# Editing an antibody Fv against a bacterial cupin protein

The surface this antibody covers centres on a loop of charged residues that runs from a helix into a strand, together with neighbouring strands and part of the N-terminal region. The target is an (S)-ureidoglycine aminohydrolase cupin domain-containing protein from a Gammaproteobacteria bacterium. All structures here are modelled, and every effect on binding is a prediction rather than a measurement.

Target sequence: MHSKSRLTIVFLCAGLLSPTIADNQNLKTVLPAKISKDDSTGMIFHREDMTATTHSDGHQTEDVTTMLSSDGKFSSGMYRSGKTRLEISRPYGVNEFMYFLSGSITLTSSDGSVMTVHAGEAVTIPKEWTGIFDTDGYEKIWVIHSSDE

Starting Fv: VH: DVQLQESGPSLVKPSQTLSLTCSVTGDSIKINALSWIRKFPGNRLEYMGFVTSNGYTYYNPSLKSRISITRDTSKNQYYLDLNSVTTEDTATYYCANLSNGYWGQGTLVTVSA VL: DIVLTQSPATLSVTPGNSVSLSCRASQSISNKLHWYQQKSHESPRLLIKYANQLQSGIPSRFSGSGSGTDFTLSINSVETEDFGMYFCQQRFDLPRTFGGGTKLEIK

Predicted starting complex, target first:
């Protein structure tokens, strides 16, 4: 595993834990990245750089990373997911802000508390979080901060 | 309309770096990412990678130690560097946006001593 | 990598007849398959997006069908301008991959 910050990658950026350090060190310029109104309607998933994945439980995800900082620790994009239930038994590993454009998620934390986040709402998941992520499907804007730890 | 055009040398010696430029012209609509594709003798097409307008890259694992894709947004230009070429890299090289069906005309690069 | 297998490799047809070209994926790619035409000395021309969405400016004699692993490009009443190479391309995963092509030639 080239990066320990992506233990929950099935969750957000399936197939993209982080850029390889060697390849991304050649990045010349990182410019501002806009998520436009049209992108927010789902047109972003028609981009050349979109990645789709069929996961082992059969659900499908589509992923577009709109920005990755030159040090690889800050990123943003859009993601959509079909129905899935993920058990996060080890710390989440990154701090993630999620703003839901459609669908919903239910988070059951390890202390038993339950929260449902609906379209038009946001949640921030801290890197130490453990619990269950359950959904019938969603689309989100996301921001991830990855620390060295 | 968006037009793509490849430019660069048509002959490269083994062990050298193949360097190509893709120039994007036409409508003010900007592409979000540009891909490089090559077509070998015998009509086999290989996807090489992309760079996004804000600098994020993907490289085909088959090439990842040798390939670099960059861009200059102020010039609307995209660049391909392929290091340590061999005769097996002889191909017609295209820049493209596959999602919208935009392709350059292609440029034949021959790798020969 | 997702392998796309096109068949037949060569298809000879008399103008006016109809043909079907096959593309089979090594795993499900949903509808994320594009069809291209490439004539000699030309760049590829996008015919169909997402298995069945005919592109603007492409004659209505072209159509696409299929989902999952099996895809078909159909040309109703082939015209002399249709001869050339046809290939499929998947956009489901990276790297993008292409089929080996079908050469459509005059009988």
């Amino acid at each position: 595993m080239h990066s320990k910050s992506r233990l929950t990658i099935v969750f957000l950026c399936a197939g993209l834990l982080s850029p390889t350090i060697a390849d991304n060190q050649n990045l010349k310029t990182v410019l501002p990245a806009k998520i436009s109104k049209d992108d927010s309607t789902g047109m972003i998933f028609h981009r050349e750089d979109m990645t789709a994945t069929t996961h082992s439980d059969g659900h499908q995800t589509e992923d577009v990373t709109t920005m990755l900082s030159s040090d690889g620790k800050f990123s943003s994009g859009m993601y959509r997911s079909g129905k899935t239930r993920l058990e996060i038994s080890r710390p989440y590993g990154v701090n993630e802000f999620m703003y839901f454009l459609s669908g919903s998620i239910t988070l059951t934390s390890s202390d038993g508390s339950v929260m449902t986040v609906h379209a038009g709402e946001a949640v921030t998941i801290p890197k130490e979080w453990t619990g269950i992520f359950d959904t019938d499907g969603y689309e989100k804007i996301w921001v991830i901060h990855s620390s060295d730890e | 309309d968006v037009q793509l055009q490849e430019s660069g040398p048509s002959l490269v010696k083994p062990s050298q770096t193949l360097s190509l430029t893709c120039s994007v012209t036409g409508d003010s609509i900007k592409i979000n990412a540009l891909s490089w594709i090559r077509k070998f003798p015998g009509n086999r097409l290989e996807y090489m990678g992309f760079v996004t307008s804000n600098g994020y890259t993907y490289y085909n694992p088959s090439l990842k130690s040798r390939i670099s894709i960059t861009r200059d947004t102020s010039k609307n230009q995209y660049y391909l560097d392929l290091n340590s070429v061999t005769t097996e890299d002889t191909a017609t090289y295209y820049c493209a946006n596959l999602s919208n069906g935009y392709w350059g005309q292609g440029t034949l690069v021959t790798v020969s001593a | 990598d997702i392998v796309l297998t096109q068949s037949p490799a060569t298809l000879s047809v008399t103008p006016g007849n109809s043909v079907s070209l096959s593309c089979r994926a090594s795993q499900s790619i949903s509808n994320k398959l594009h069809w291209y035409q490439q004539k000699s000395h030309e760049s590829p021309r996008l015919l169909i997006k997402y298995a069945n969405q005919l592109q603007s400016g492409i004659p209505s004699r072209f159509s696409g069908s299929g989902s999952g692993t099996d895809f078909t490009l159909s040309i109703n009443s082939v015209e002399t301008e249709d001869f050339g190479m046809y290939f499929c391309q998947q956009r489901f995963d990276l790297p993008r991959t292409f089929g080996g092509g079908t050469k459509l030639e005059i009988k």

HC and LC mark the binder's heavy and light chains, and residues from the other side of the interface are labelled as the target's. Numbering is sequential along each chain.

In the starting design, HC N32, A33, S35, F50, T52, L98 and S99 gather around target R47, E48 and D49. The light chain covers target H46 and the stretch from M50 into the strand, while LC K32 forms a salt bridge with target E62. Each mutant is compared with the working design, the best so far, beginning with this Fv.

## HC T57->R

HC T57, in CDR-H2, only grazes target N24. Arginine here is predicted to weaken binding greatly. The mutant has no reliable bound arrangement, and so faint an original contact does not explain the loss. Threonine stays.

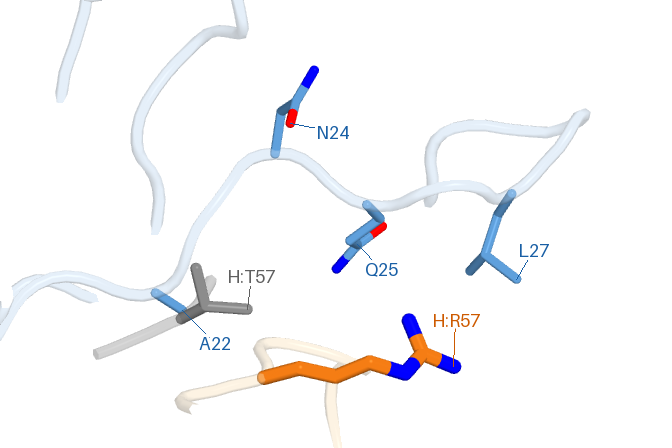
HC T57->R near target A22, N24, Q25 and L27, with the old side chain gray, the new one orange and the target's residues blue. In every panel, a dashed line is a polar contact in that particular model; the discussion ignores those that don't recur across predictions.

## HC F50->I and HC L98->A

HC F50 lies against target D49, while HC L98 in CDR-H3 rests on target E48 and hydrogen-bonds to it through its backbone. Together the edits are predicted to weaken binding severely, and both are dropped. The new contacts are uncertain, but smaller side chains may leave the loop poorly supported.

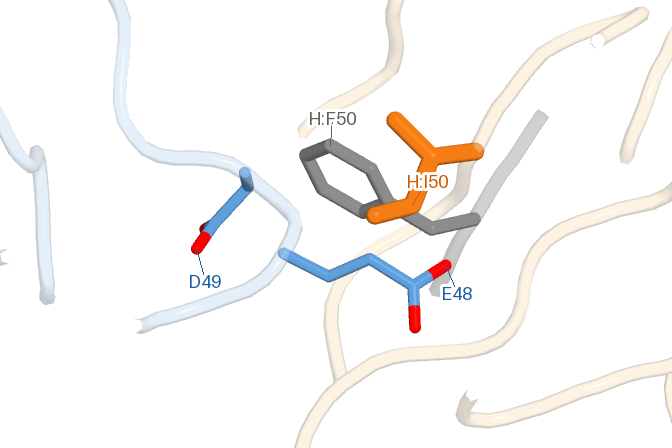
HC F50->I beside target E48 and D49.

## HC F50->L and HC S99->E

HC F50 contacts target D49, and HC S99 hydrogen-bonds to the side chain and backbone of target E48. This pair is predicted to strengthen binding and becomes the working design.

HC L50 touches both target E48 and D49, suggesting that leucine fits the loop better than a flat ring. HC E99 keeps its backbone bond to target E48, and now lies against and hydrogen-bonds to target H46. Elsewhere, HC N97 gains a bond to target E48 and LC L94 meets target T51. This mutant alone cannot divide the credit.

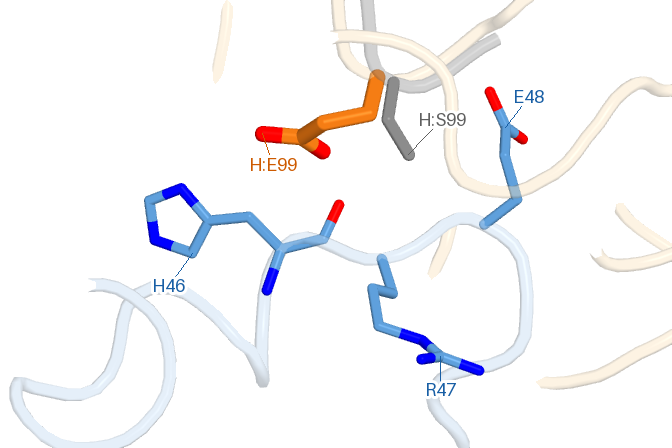
HC S99->E beside target H46, R47 and E48.

## HC G55->M, HC Y56->F and LC R96->Y

HC G55 brushes target L27, HC Y56 now leans on target I21 and L27, and LC R96 hydrogen-bonds to the backbone of target E48 and M50. A large weakening of binding is predicted, so the working design stands. No dependable complex emerges. Tyrosine probably cannot reproduce arginine's backbone bonds, and replacing glycine may also strain CDR-H2.

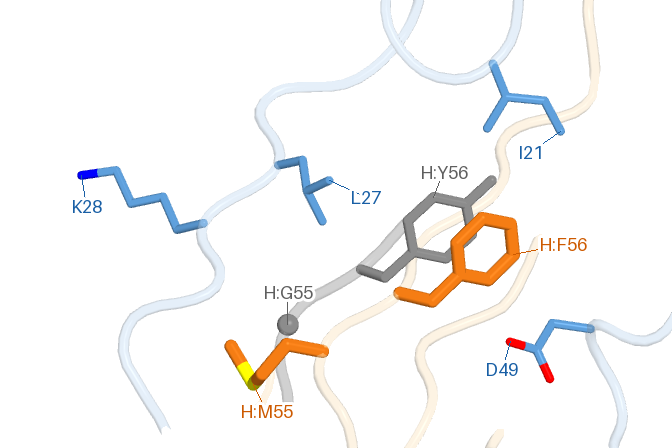
HC Y56->F and HC G55->M, overlaid on the working design's pose, near target I21, L27, K28 and D49.

## HC T57->V and LC R96->S

HC T57 sits at the fringe of target Q25 and N26, while LC R96 reaches from CDR-L3 to the target loop's backbone. These edits are predicted to weaken binding sharply and are discarded. The mutant's placement is unresolved. Serine is probably too short to bridge target E48 and M50, though the valine may contribute to the loss.

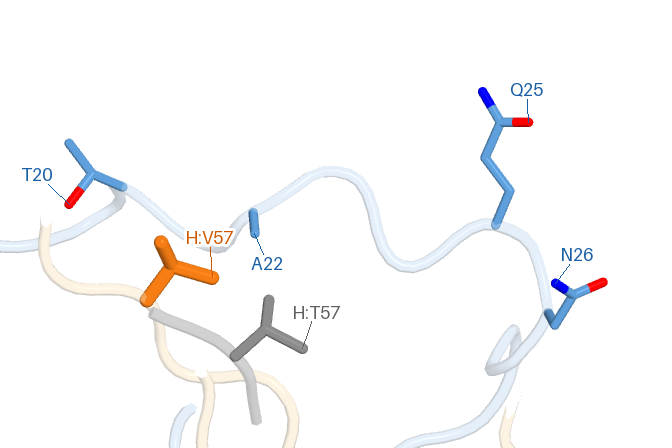
HC T57->V near target T20, A22, Q25 and N26.

## HC E99->L and LC L94->K

HC E99 bonds to target H46 and E48, and LC L94 rests against target T51. Predicted binding is far weaker, and neither edit is kept. With no trustworthy pose, the reasons are tentative: leucine lacks a hydrogen-bonding side chain, and lysine brings charge to a packing contact.

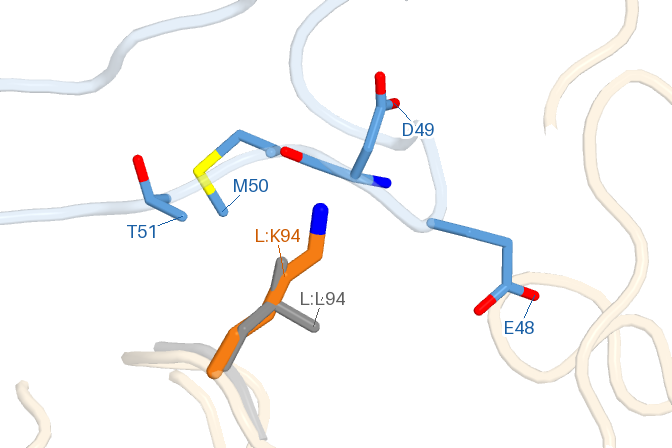
LC L94->K, overlaid on the working design's pose, near target E48, D49, M50 and T51.

## HC S35->G, HC L50->I and LC F92->Q

HC S35 lightly touches target E48, and HC L50 supports target E48 and D49. LC F92 covers target A52 and T53, pairing its backbone with that of A52. The combination is predicted to weaken binding greatly and is set aside.

Its contacts cannot be assigned. Losing the aromatic cover could matter, as could isoleucine's branching close to the backbone. Both mutants with HC I50 fare badly, but neither isolates it.

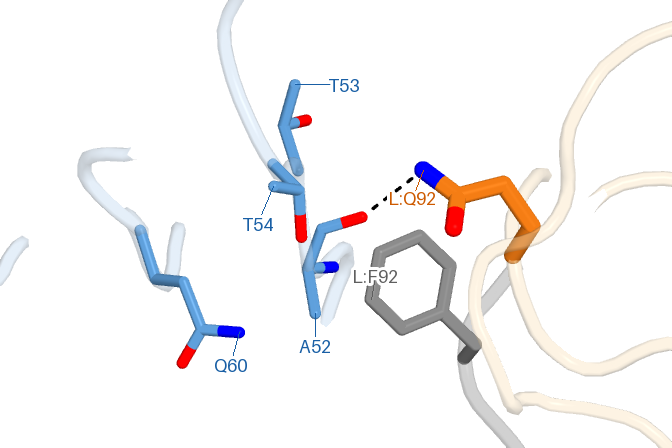
LC F92->Q near target A52, T53, T54 and Q60.

## HC E99->S

This edit restores the starting serine where HC E99 contacts target H46 and E48. Predicted binding is essentially unchanged, and glutamate stays.

Serine bonds to target E48 and the backbone of target H46, while HC N97 loses its bond to target E48. The two polar networks appear interchangeable. Because this mutant differs from the start only by HC F50->L, that leucine probably accounts for the earlier gain.

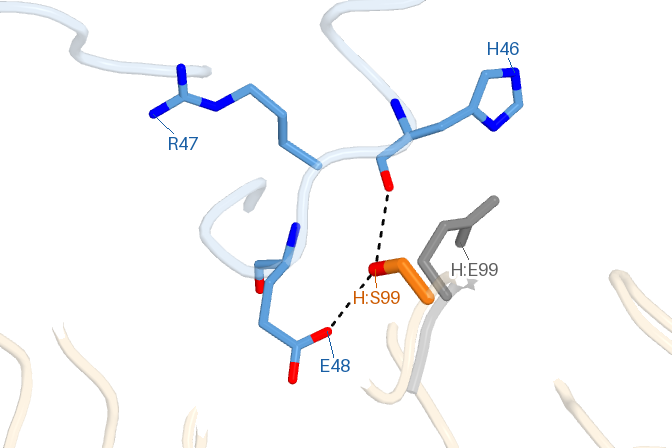
HC E99->S beside target H46, R47 and E48.

## HC S35->W, HC T52->I and HC Y56->A

HC S35 lies just within reach of target E48, HC T52 contacts target D49, and HC Y56 meets target I21 and L27. Binding is predicted to weaken drastically, so the edits are rejected. The model settles on no clear complex. Tryptophan may crowd the space around target E48, although the other edits also alter packing.

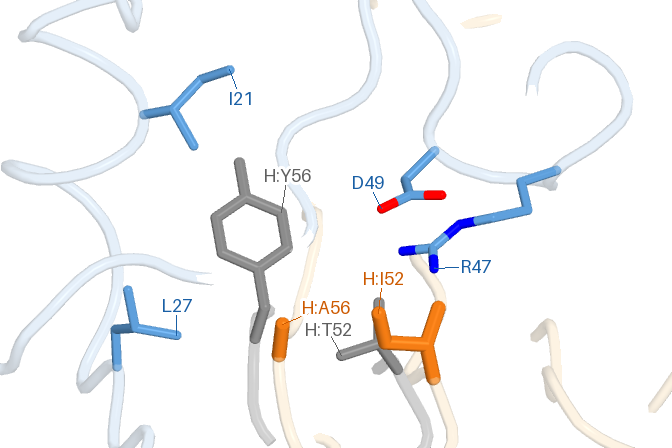
HC Y56->A and HC T52->I, overlaid on the working design's pose, near target I21, L27, R47 and D49.

## HC Y56->L

HC Y56 lies against I21 and L27 in the target's N-terminal region. Leucine is predicted to strengthen binding and joins the working design.

HC L56 has different partners, settling against target T65, T66 and L68. The likely advantage is that a compact side chain fits this strand better than the long aromatic one.

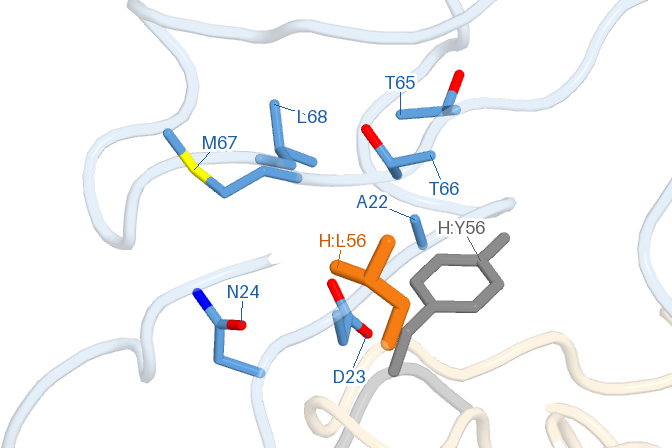
HC Y56->L near target A22 to N24 and T65 to L68.

## LC R91->K

LC R91 rests on target H46 and hydrogen-bonds to the backbone of target F45, H46 and R47. Lysine leaves predicted binding about the same, so the working design retains arginine.

LC K91 bonds only to the backbone of target H46, and LC Y50 loses its hydrogen bond to that histidine. A positively charged donor seems sufficient here, even with a thinner network.

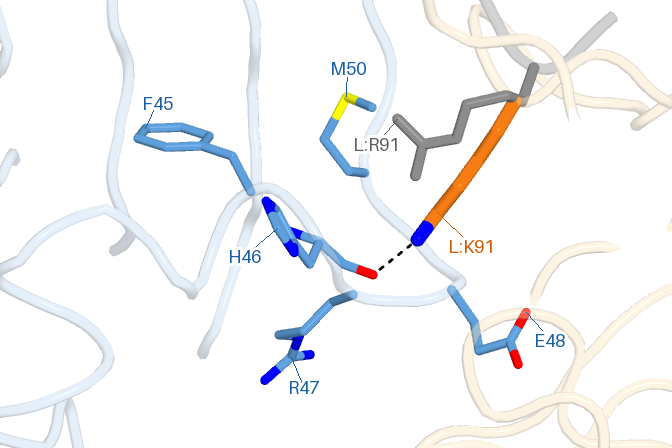
LC R91->K near target F45, H46, R47, E48 and M50.

## LC S30->L and LC R96->N

LC S30 in CDR-L1 skims target Q60, and LC R96 holds the backbone of target E48 and M50. The pair is predicted to weaken binding greatly and is not adopted. The bound geometry is uncertain. Asparagine can donate hydrogen bonds but may lack the necessary reach and charge; an effect of the leucine cannot be excluded.

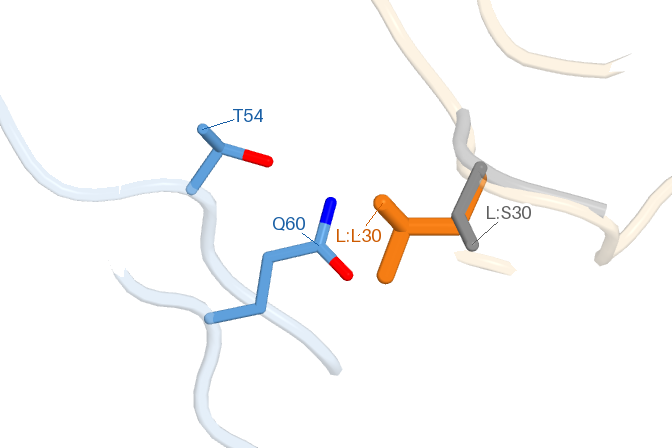
LC S30->L, overlaid on the working design's pose, near target T54 and Q60.

## HC I29->S

HC I29 in CDR-H1 makes no lasting contact with the target. No appreciable change in binding is predicted, and isoleucine remains. Serine also stays clear of the target, which probably explains the indifference.

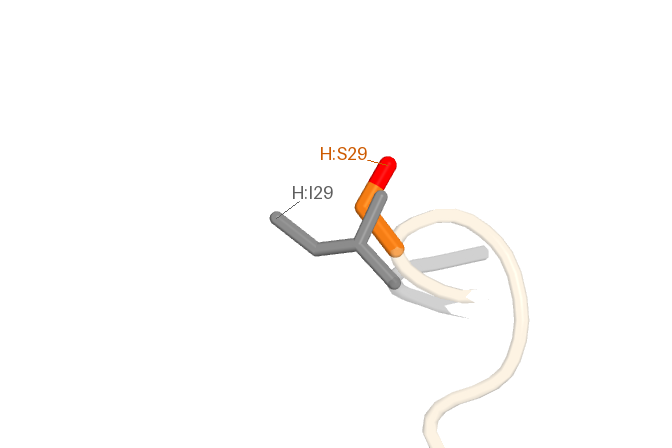
HC I29->S, with no target residue close enough to be drawn.

## HC L56->N, HC A96->G and LC R91->K

HC L56 contacts target T65, T66 and L68, HC A96 grazes target E48, and LC R91 bonds to the backbone of target F45 to R47. Together the edits are predicted to strengthen binding, and all three enter the working design.

HC N56 stays against target L68 and adds a hydrogen bond to its backbone. Nearby, HC N54 gains packing and backbone bonds with target L31. HC G96 remains marginal to target E48, LC K91 bonds to the backbone of target H46 and R47, and LC Y50 loses its bond to target H46. Since the lysine alone is neutral, the new CDR-H2 bonds are a plausible source of the gain, though glycine's share is unknown.

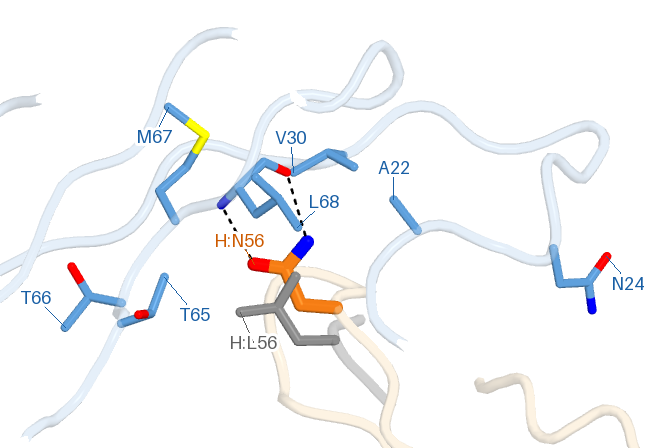
HC L56->N near target A22, N24, V30 and T65 to L68.

## LC Y50->Q and LC R96->F

LC Y50 in CDR-L2 lies against target H46, and LC R96 bridges the backbone of target E48 and M50. The prediction is much weaker binding, and both residues stay as they are. Although the mutant cannot be placed with confidence, phenylalanine's side chain cannot supply the backbone bonds, and glutamine may cover the histidine less well.

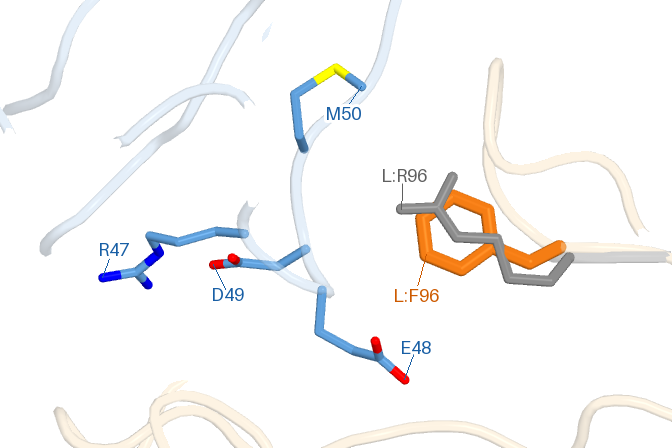
LC R96->F, overlaid on the working design's pose, near target R47, E48, D49 and M50.

## HC N56->T

HC N56 touches target L68 and bonds to its backbone. Threonine is predicted to weaken binding, so asparagine is retained.

HC T56 has no persistent target contact, and HC N54 loses its hold on target L31. The shorter, branched side chain apparently cannot reach the strand. This suggests that HC N56 also helps position its neighbour, and that polarity alone is not enough.

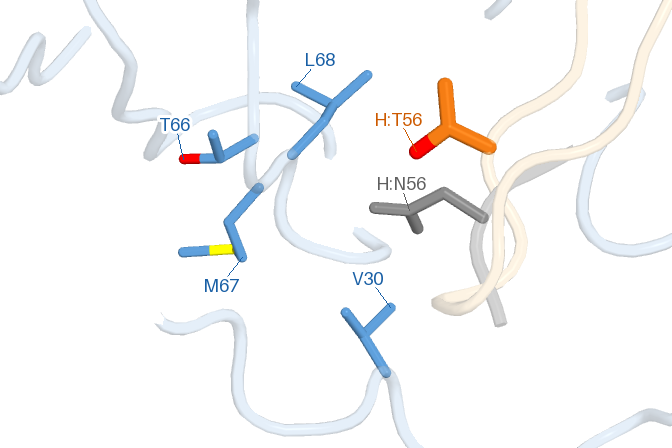
HC N56->T near target V30, T66, M67 and L68.

## HC S35->E and HC N97->E

In the working design, HC S35 hydrogen-bonds to target E48, which HC N97 only brushes. These edits are predicted to weaken binding severely and are left out. No convincing pose results. Placing carboxylates beside the acidic target E48 probably causes both repulsion and crowding.

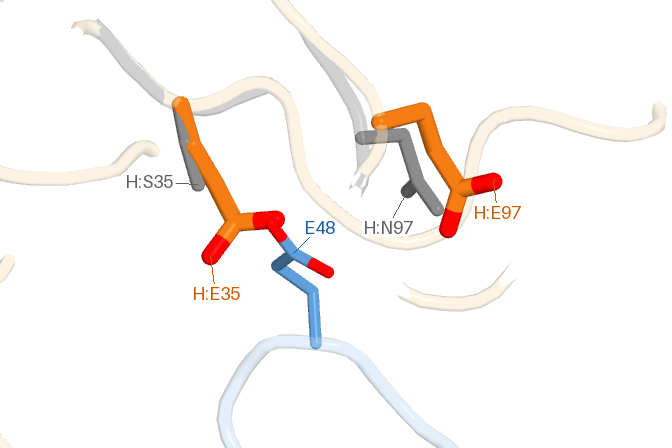
HC S35->E and HC N97->E, overlaid on the working design's pose, beside target E48.

## The design with HC F50->L, Y56->N, A96->G, S99->E and LC R91->K

The best design overall carries these five edits. It has a confidently modelled interface and is predicted to bind far more strongly than the starting Fv.

Final Fv: VH: DVQLQESGPSLVKPSQTLSLTCSVTGDSIKINALSWIRKFPGNRLEYMGLVTSNGNTYYNPSLKSRISITRDTSKNQYYLDLNSVTTEDTATYYCGNLENGYWGQGTLVTVSA VL: DIVLTQSPATLSVTPGNSVSLSCRASQSISNKLHWYQQKSHESPRLLIKYANQLQSGIPSRFSGSGSGTDFTLSINSVETEDFGMYFCQQKFDLPRTFGGGTKLEIK

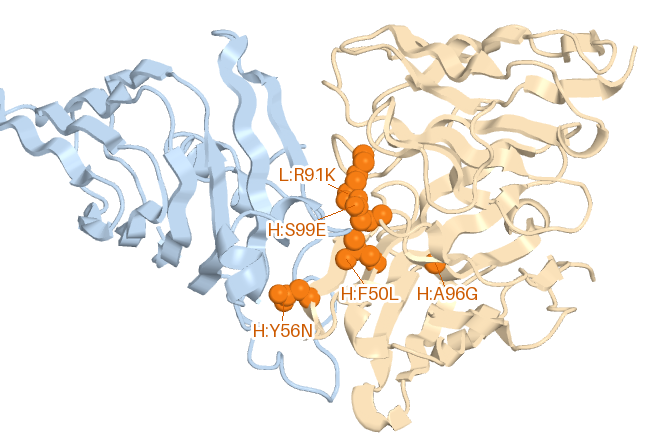
The final complex, with the target pale blue, the binder pale orange and side chains that differ from the start as orange spheres.

## What this target wants from a binder

The predictions favor a close, largely uncharged fit around target E48 and D49. HC S35 and the backbone of HC L98 and E99 supply hydrogen bonds, while HC A33, L50, T52 and L98 supply packing. Leucine is preferred to phenylalanine at HC 50, and either serine or glutamate serves at HC 99. At HC 56, the favored side chain is compact yet reaches target L68: leucine improves on tyrosine, and asparagine adds a backbone bond while apparently supporting HC N54 against target L31.

On the light chain, the predictions favor long, positive donors facing the target's backbone. LC 91 accepts lysine or arginine. LC R96 is best preserved, since every mutant replacing it has far weaker predicted binding, although each carries other edits too. LC K32 pairs with target E62, and LC Y50, F92 and L94 provide aromatic or aliphatic cover on either side of the loop.

Single edits argue against arginine at HC 57 and threonine at HC 56. Combined edits warn, less specifically, against bulky or acidic residues at HC 35, acid at HC 97, isoleucine at HC 50, and stripping away the nonpolar side chains around the loop.